The target was cytidine deaminase from Eubacteriales.

Target sequence: MDEKKLIEMAMDVRKNSYSPYSKFSVGAALLTDSGKVYTGVNVENVSFGATNCAERTAVFKAVSEGELKIKAVAVCGDSESITLPCGICRQVILEFGDKDTKIICANKKGDYKVFTLEELLPYAFTKF

Starting binder sequence: GEERRKLYENLEKAVKQLEFRRDRPELWIGEGDVQYFALLVSQVIMLFKRYGVDPTEAYDRLRRAVREAFPDDPAARARILAALRRAAQ

Here is the predicted structure of the unmutated complex.
């Protein structure tokens, strides 16, 4: 997997973010086990509980096309600091990934750190 | 039986996730995380009640863990504790 290529795709799609309330744009690019890539942006809502993160947008697009296995997710926000997924997005990614799924967290310049999902969400609830 | 064992496993996992937030707060980033923990603690209590298991111990452990996980964010702590209380009612 080419981490820099995924980050580049996340940075590019971030331009389409709908983030008028926070002014914080986020882009995501996820790689499936089959080698397909899906992108997403955050889509904010005036009722913040209805806001949808970039990672979930990408996951839902992949699943809607029948791609159920996630190998890696890159996320890039409009920040000097690297952008981490929130706990909800970590759990959503885990539903279709596993403990070794790569989470590539980038800043707006493309500097990045790679985590495993286990490092970001240890002790997660598992399927039953 | 098996349902009871899974309930306590989920309780332990939830407590440990809150301890992870306490121990590595820099890995958590705001509003979506507050929502996540509110859902997490509520689901544990809801499942105890659904299977007819007294949730008192689970409630007390989760309340303590939430307080420890958000020591410097009283608004977040209050929201998560409110969700925990609603689930226990």
């Amino acid at each position: 997997m080419d981490e820099k290529k995924l980050i580049e795709m996340a940075m590019d799609v971030r331009k389409n973010s709908y983030s008028p309330y926070s002014k914080f744009s986020v882009g995501a690019a996820l790689l499936t086990d089959s080698g397909k890539v899906y992108t997403g942006v955050n889509v904010e809502n005036v009722s913040f509980g209805a806001t949808n993160c970039a990672e979930r947008t990408a996951v839902f697009k992949a699943v809607s096309e029948g791609e159920l296995k996630i190998k890696a997710v890159a996320v890039c926000g409009d920040s000097e600091s690297i952008t981490l997924p929130c706990g909800i997005c970590r759990q959503v990614i885990l539903e279709f990934g596993d403990k070794d799924t790569k989470i590539i967290c980038a800043n707006k310049k493309g500097d990045y750190k790679v985590f495993t999902l286990e490092e970001l969400l240890p002790y997660a609830f598992t399927k039953f | 039986g098996e349902e009871r064992r899974k309930l306590y496993e989920n309780l332990e996992k939830a407590v440990k996730q809150l301890e992870f937030r306490r121990d590595r707060p820099e890995l958590w980033i705001g509003e979506g995380d507050v929502q996540y923990f509110a859902l997490l603690v509520s689901q544990v209590i809801m499942l105890f009640k659904r299977y007819g298991v007294d949730p008192t111990e689970a409630y007390d452990r989760l309340r303590r863990a939430v307080r420890e996980a958000f020591p410097d964010d009283p608004a977040a702590r209050a929201r998560i504790l409110a969700a925990l209380r609603r689930a226990a009612q």

Every structure and effect on binding described here came from a computational model's predictions, and none was measured.

The first mutant combined p.Gln17Asn and p.Glu26Arg, and ranked worse than the starting design, which remained the template. In the binder's first helix, Gln17 had rested against target Tyr123 and hydrogen-bonded to its backbone. Asparagine kept the contact but lost the bond, probably because it is one carbon shorter. Binder loop position 26 only grazed target Leu84 with either side chain.

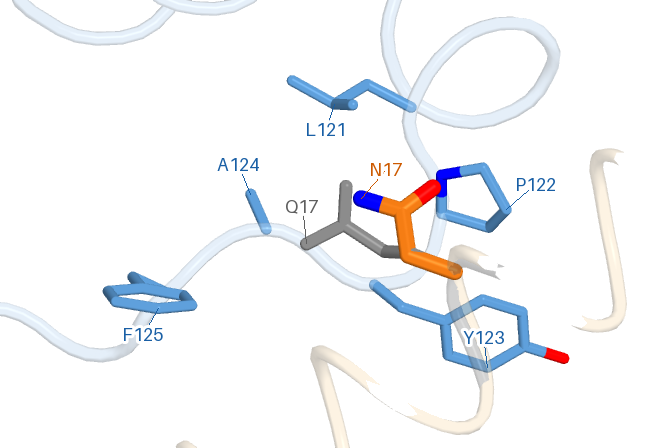
The p.Gln17Asn site beside target Pro122, Tyr123 and Ala124, with the old side chain in gray, the new one in orange and target residues in blue. Each close-up shows one of several predicted models, with close polar atoms joined by dashes; the text follows the consensus of the predictions, so the two can differ.

With p.Phe20His and p.Ile29Gln, the modelled interface improved, and this mutant became the template. His20 gave up phenylalanine's contact with target Leu120, stayed against Pro122 and added a hydrogen bond to the backbone of Glu119. In the binder's loop, Gln29 let go of target Leu84 and Cys86, while neighbouring Trp28 reached target Leu121. The new bond may have outweighed the lost hydrophobic contacts, though neither mutation was tested alone.

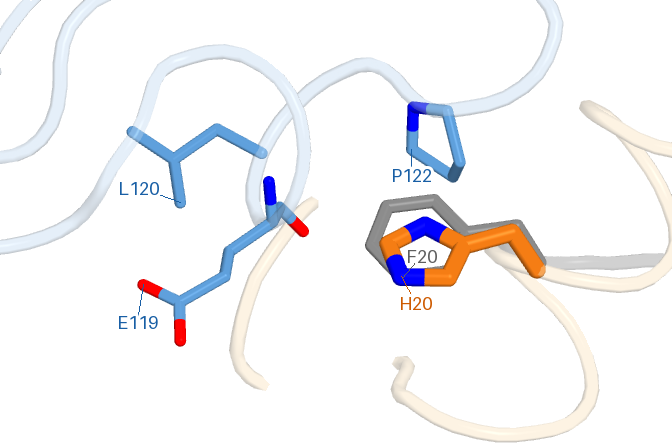
The p.Phe20His site with target Glu119, Leu120 and Pro122.

The combination of p.Leu27Ile, p.Tyr36Phe and p.Leu40Ala ranked far worse. Ile27 kept its backbone hydrogen bond to target Arg90 but lost Phe115, and binder Trp28 came away from target Arg90 and Leu121. In the binder's second helix, Phe36 and Ala40 retained their predecessors' partners. Isoleucine's branching near the backbone may have disturbed the loop, and alanine presumably covered less of target Phe125.

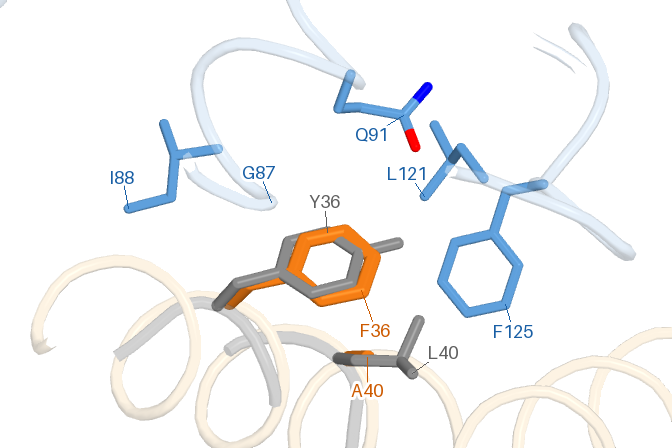
The p.Tyr36Phe and p.Leu40Ala sites among target Gly87, Ile88, Leu121 and Phe125.

A mutant carrying p.Trp28Ile and p.Leu39Phe was less likely to bind, by the model. The binder's Trp28 had lain against target Arg90 and Leu121, whereas isoleucine only brushed Arg90, suggesting that the broad indole ring was needed to span this surface. Binder position 39 stayed at the fringe of target Ile88 despite its larger side chain.

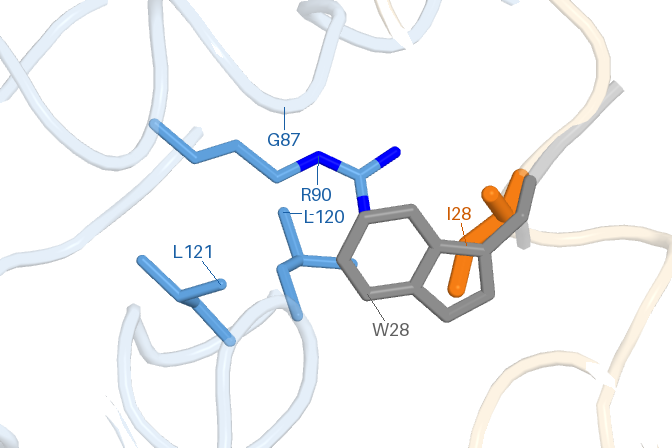
The p.Trp28Ile site near target Arg90, Leu120 and Leu121.

Next came p.Asn10Leu with p.Leu40Tyr, which ranked better and became the template. Like leucine, Tyr40 touched target Phe125, but it also met Ala124 and hydrogen-bonded to the backbone of Tyr123 and Phe125. A ring tipped with a hydroxyl plausibly suits a target loop that exposes both hydrophobic side chains and polar backbone. Leu10 kept asparagine's partners, target Phe125 and Phe128.

Nearby, binder Lys6 and Leu7 gained contact with target Phe128. Binder Lys13 traded its contact with target Phe125 for a hydrogen bond to the Ala124 backbone, and binder Gln17 lost its bond to target Tyr123.

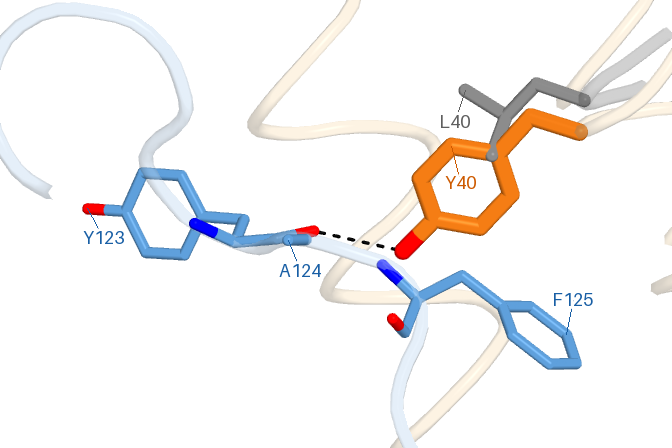
The p.Leu40Tyr site with target Tyr123, Ala124 and Phe125.

After p.Leu7Ala and p.Gly32Met, the modelled interface deteriorated. Ala7 no longer reached target Phe128, as might be expected of so short a side chain. The binder also lost Lys13's bond to target Ala124 and Leu47's contact with target Phe125. Met32 settled against target Cys86, which glycine had only skimmed, but this apparently did not compensate.

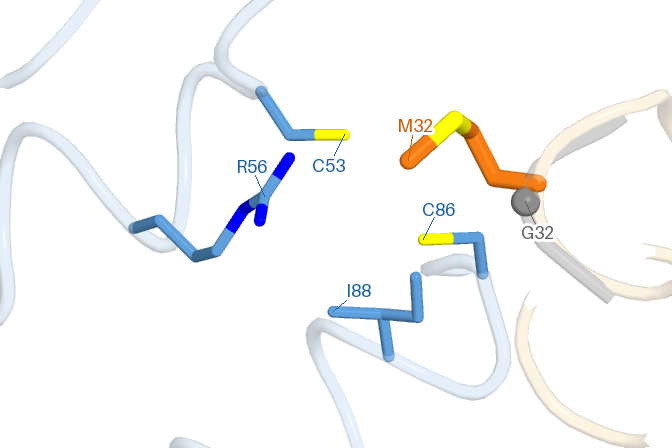
The p.Gly32Met site among target Cys53, Arg56, Cys86 and Ile88.

Together, p.Glu3Asp, p.Leu27Phe and p.Leu47Tyr made the binder far less likely to bind, by the model. Asp3 remained at the edge of target Phe128, Phe27 kept leucine's contacts and added target Leu120, and Tyr47 still met target Phe125 and Phe128. Binder Lys13 lost its bond to target Ala124, but the contacts otherwise did little to explain so large a drop.

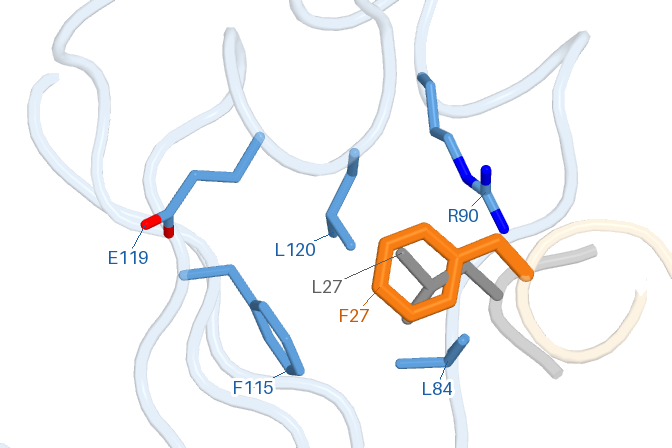
The p.Leu27Phe site with target Arg90, Phe115 and Leu120.

The pair p.Gln29Arg and p.Glu31Ala ranked about the same as the template, which was kept. Arg29 made only glancing contact with target Ser81, Ile82 and Leu84, and binder position 31 had no stable partner before or after. Both positions seemed too loosely engaged for the shift in charge to matter.

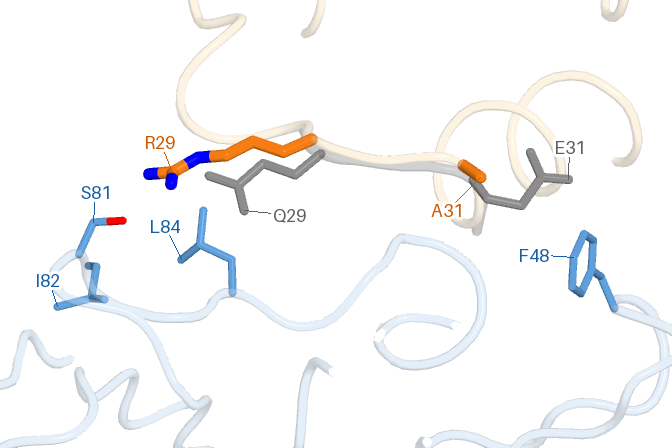
The p.Gln29Arg and p.Glu31Ala sites with target Phe48, Ser81, Ile82 and Leu84.

Introducing p.Leu10Asn, p.Gly32Ala and p.Asp33Leu made the modelled interface deteriorate sharply. Binder Asp33 had sat against target Cys86 and hydrogen-bonded to the backbone of Gly87, at the start of a target helix. Exposed backbone amides at such sites suit a carboxylate, and leucine, which cannot accept that bond, found no lasting contact. This was a plausible cause, although Asn10 also lost target Phe128 and binder Lys13 lost its bond to target Ala124. Ala32 gained firmer contact with target Cys86.

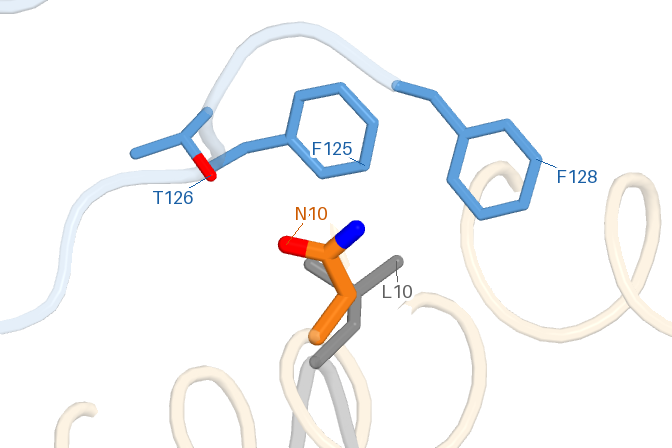
The p.Leu10Asn site beside target Phe125, Thr126 and Phe128.

The mutant with p.Trp28Phe and p.Tyr40Met ranked far worse. Met40 still touched target Phe125 but, lacking a hydroxyl, made none of tyrosine's bonds to the target backbone. The smaller Phe28 lost target Leu121 and hardly reached Arg90. Binder Lys13 and Gln17 slipped back toward their starting contacts, which suggests that Tyr40 had also helped to organize its neighbours.

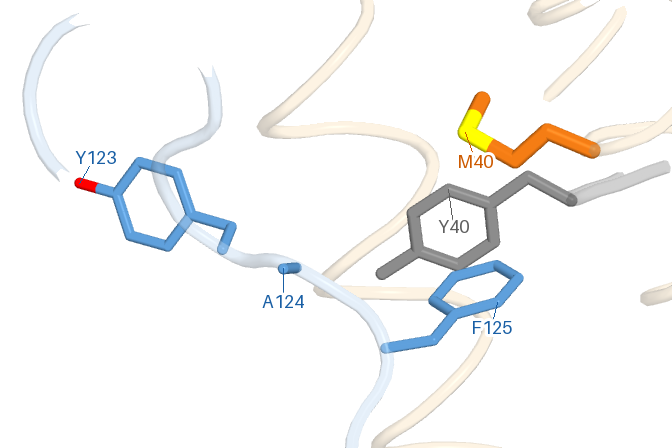
The p.Tyr40Met site with target Tyr123, Ala124 and Phe125.

With p.Glu3Leu, p.Leu10Pro and p.Gln35Leu, the binder was more likely to bind, by the model, and all three mutations entered the template. Leu3 had no stable partner, Pro10 kept target Phe128 but lost Phe125, and Leu35 lay against target Ile88 as glutamine had. Leucine may be the better match for that hydrophobic side chain. Still, the contacts offered no clear explanation, particularly as proline usually strains a helix.

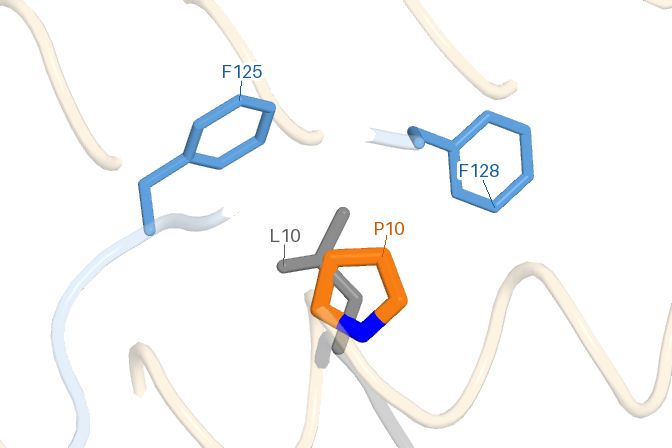
The p.Leu10Pro site with target Phe125 and Phe128.

Combining p.Lys16Leu, p.Gln17Arg and p.Leu47Ala gave a mutant that ranked far worse. Arg17 kept glutamine's hydrogen bond, by then to the backbone of target Pro122, and added a bond to Gln91 and contacts with Leu121 and Pro122. However, Leu16 lost target Tyr123, Ala47 lost target Phe125 and Phe128, and binder Lys6, Leu7 and Pro10 all parted from Phe128. Uncovering these aromatic rings probably cost more than arginine supplied.

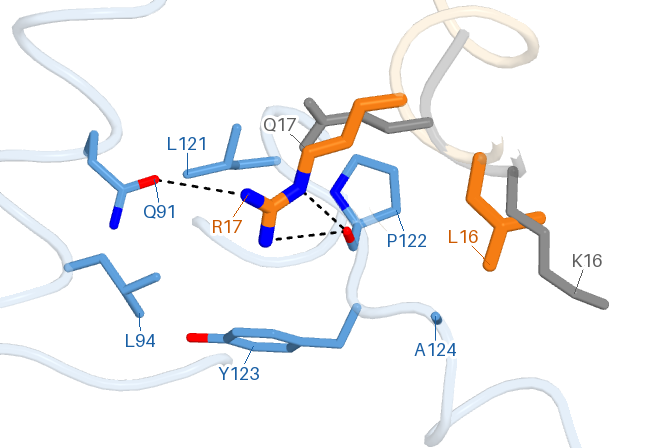
The p.Gln17Arg and p.Lys16Leu sites with target Gln91, Leu121, Pro122 and Tyr123.

When p.Gly32Ala was paired with p.Leu39Lys, the modelled interface deteriorated. Ala32 leaned on target Cys86, while Lys39 gave up leucine's faint contact with target Ile88. Binder Trp28 lost target Arg90, and binder Lys13 its bond to target Ala124. Even a methyl group at position 32 may have nudged the binder out of place, though the new charge could also have contributed.

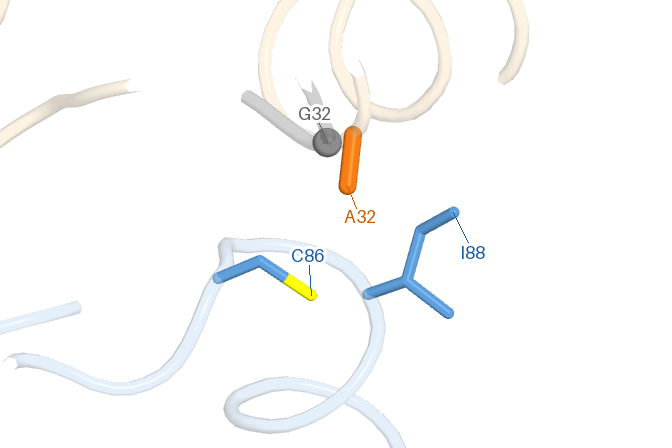
The p.Gly32Ala site beside target Cys86 and Ile88.

The mutations p.Lys6Pro and p.Gln43Glu left the binder far less likely to bind, by the model. Pro6 still met target Phe128 and Glu43 still met target Phe125, although binder Lys13 lost its bond to target Ala124. The contacts did not account for the size of the effect. Another proline in the first helix, or a negative charge beside a hydrophobic ring, might have been responsible.

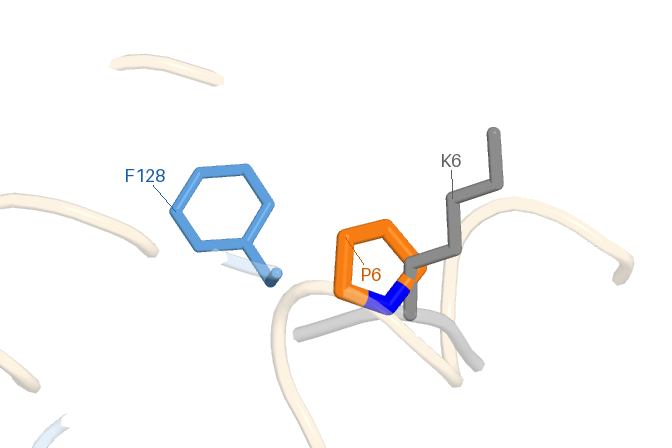
The p.Lys6Pro site with target Phe128.

A mutant bearing p.Gly32Met and p.Tyr36Glu ranked far worse, and the model could not place it on the target with any confidence. In the template, Tyr36 had covered target Gly87, Ile88 and Leu121. Putting a charge on that nonpolar patch, with added bulk a helical turn away, may have disrupted the site, but there were no reliable new contacts to inspect.

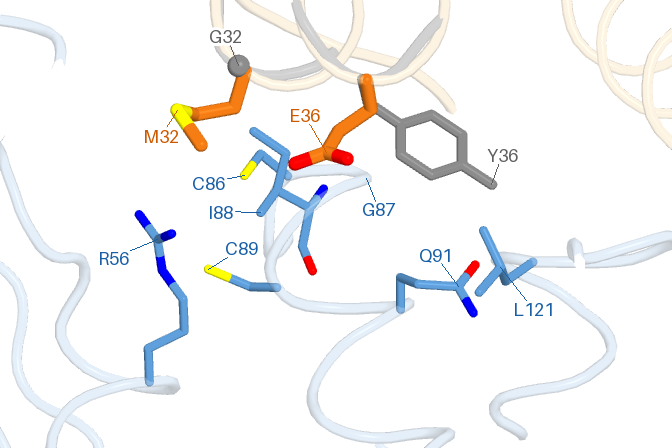
The p.Tyr36Glu and p.Gly32Met mutant laid onto the template's pose, near target Cys86, Gly87, Ile88 and Leu121.

With p.Leu7Tyr and p.Leu27Met, the modelled interface deteriorated greatly. Tyr7 did not hold leucine's contact with target Phe128, and binder Pro10 lost that ring too. Met27 kept its backbone bond to target Arg90 and its contact with Phe115, but lost Leu120. The binder's Trp28 and Lys13 also let go of target Arg90 and Ala124, respectively. Both replacements were largely hydrophobic, so shape may have mattered more than general character.

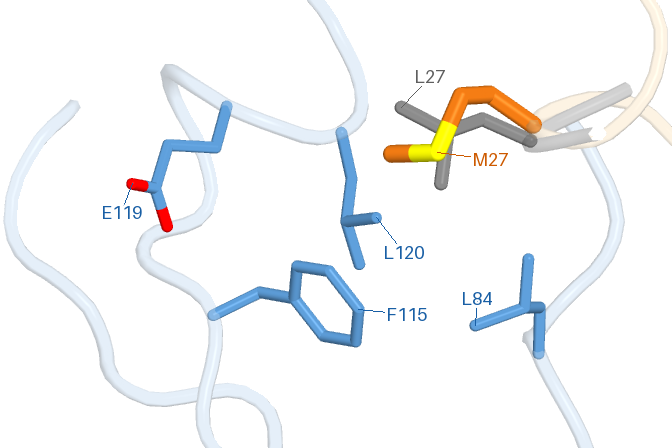
The p.Leu27Met site among target Leu84, Phe115, Glu119 and Leu120.

The pairing of p.Leu27Glu and p.Tyr51Leu ranked far worse. Glu27 retained the backbone bond to target Arg90 but left Phe115 and Leu120 for Leu84, consistent with a charge being unwelcome on that patch. Leu51 lost tyrosine's contact with target Phe128, from which binder Leu7 and Pro10 also withdrew. The bond from binder Lys13 to target Ala124 disappeared as well.

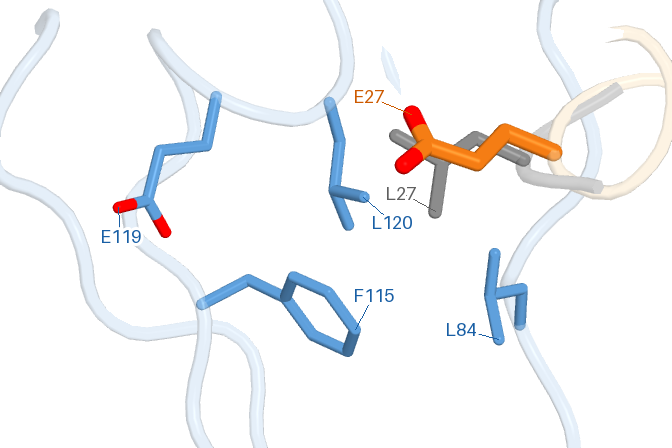
The p.Leu27Glu site with target Leu84, Phe115, Glu119 and Leu120.

Carrying p.Lys16Arg, p.Glu26Lys and p.Leu27Phe, the binder was far less likely to bind, by the model. Each new residue kept the old contacts: Arg16 with target Tyr123, Lys26 faintly with target Leu84, and Phe27 with target Arg90, Phe115 and Leu120. Yet binder Lys6, Leu7 and Pro10 all lost target Phe128. A change of shape in the loop may have tilted the binder, though the local contacts did not show why.

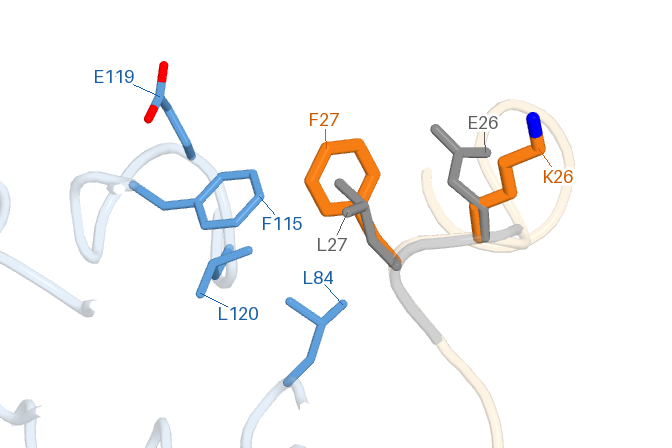
The p.Leu27Phe and p.Glu26Lys sites near target Leu84, Phe115, Glu119 and Leu120.

The best design overall was therefore the template carrying p.Glu3Leu, p.Asn10Pro, p.Phe20His, p.Ile29Gln, p.Gln35Leu and p.Leu40Tyr relative to the start. It ranked far better than the starting design, and its interface was predicted with confidence.

Final binder sequence: GELRRKLYEPLEKAVKQLEHRRDRPELWQGEGDVLYFALYVSQVIMLFKRYGVDPTEAYDRLRRAVREAFPDDPAARARILAALRRAAQ

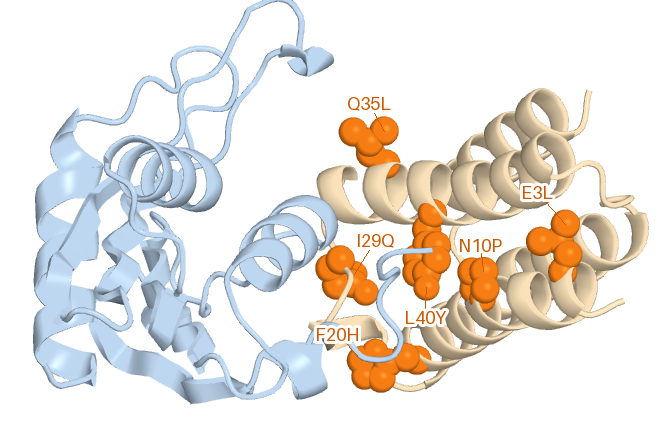
The whole final complex, with the target in pale blue, the binder in pale orange and side chains that differ from the start as orange spheres.

Because mutations always came in groups, the preferences at single positions are inferences. Along the target's C-terminal stretch, the predictions favored a binder that bonded to the backbone while covering the rings. Binder Tyr40 did both, supported by hydrogen bonds from Lys13 to target Ala124 and Thr126, and from Gln17 to target Pro122, which binder His20 also touched. The binder's Lys13 and Lys16 lay against target Tyr123, its Gln43 and Leu47 against target Phe125, and its Lys6, Leu7, Pro10, Leu47 and Tyr51 around target Phe128.

Across the rest of the site, the predictions favored leucine at binder position 27 for target Phe115 and Leu120, tryptophan at 28 for target Arg90 and Leu121, and aspartate at 33 for the target's Gly87 backbone. Leucine at 35 and tyrosine at 36 supplied hydrophobic cover for target Ile88. The predictions went against mutants that replaced the binder's Leu27, shrank Trp28, Tyr40 or Leu47, added a side chain at Gly32, made Asp33 nonpolar or put a charge at position 36. New contacts elsewhere did not rescue designs that loosened their hold on target Phe128.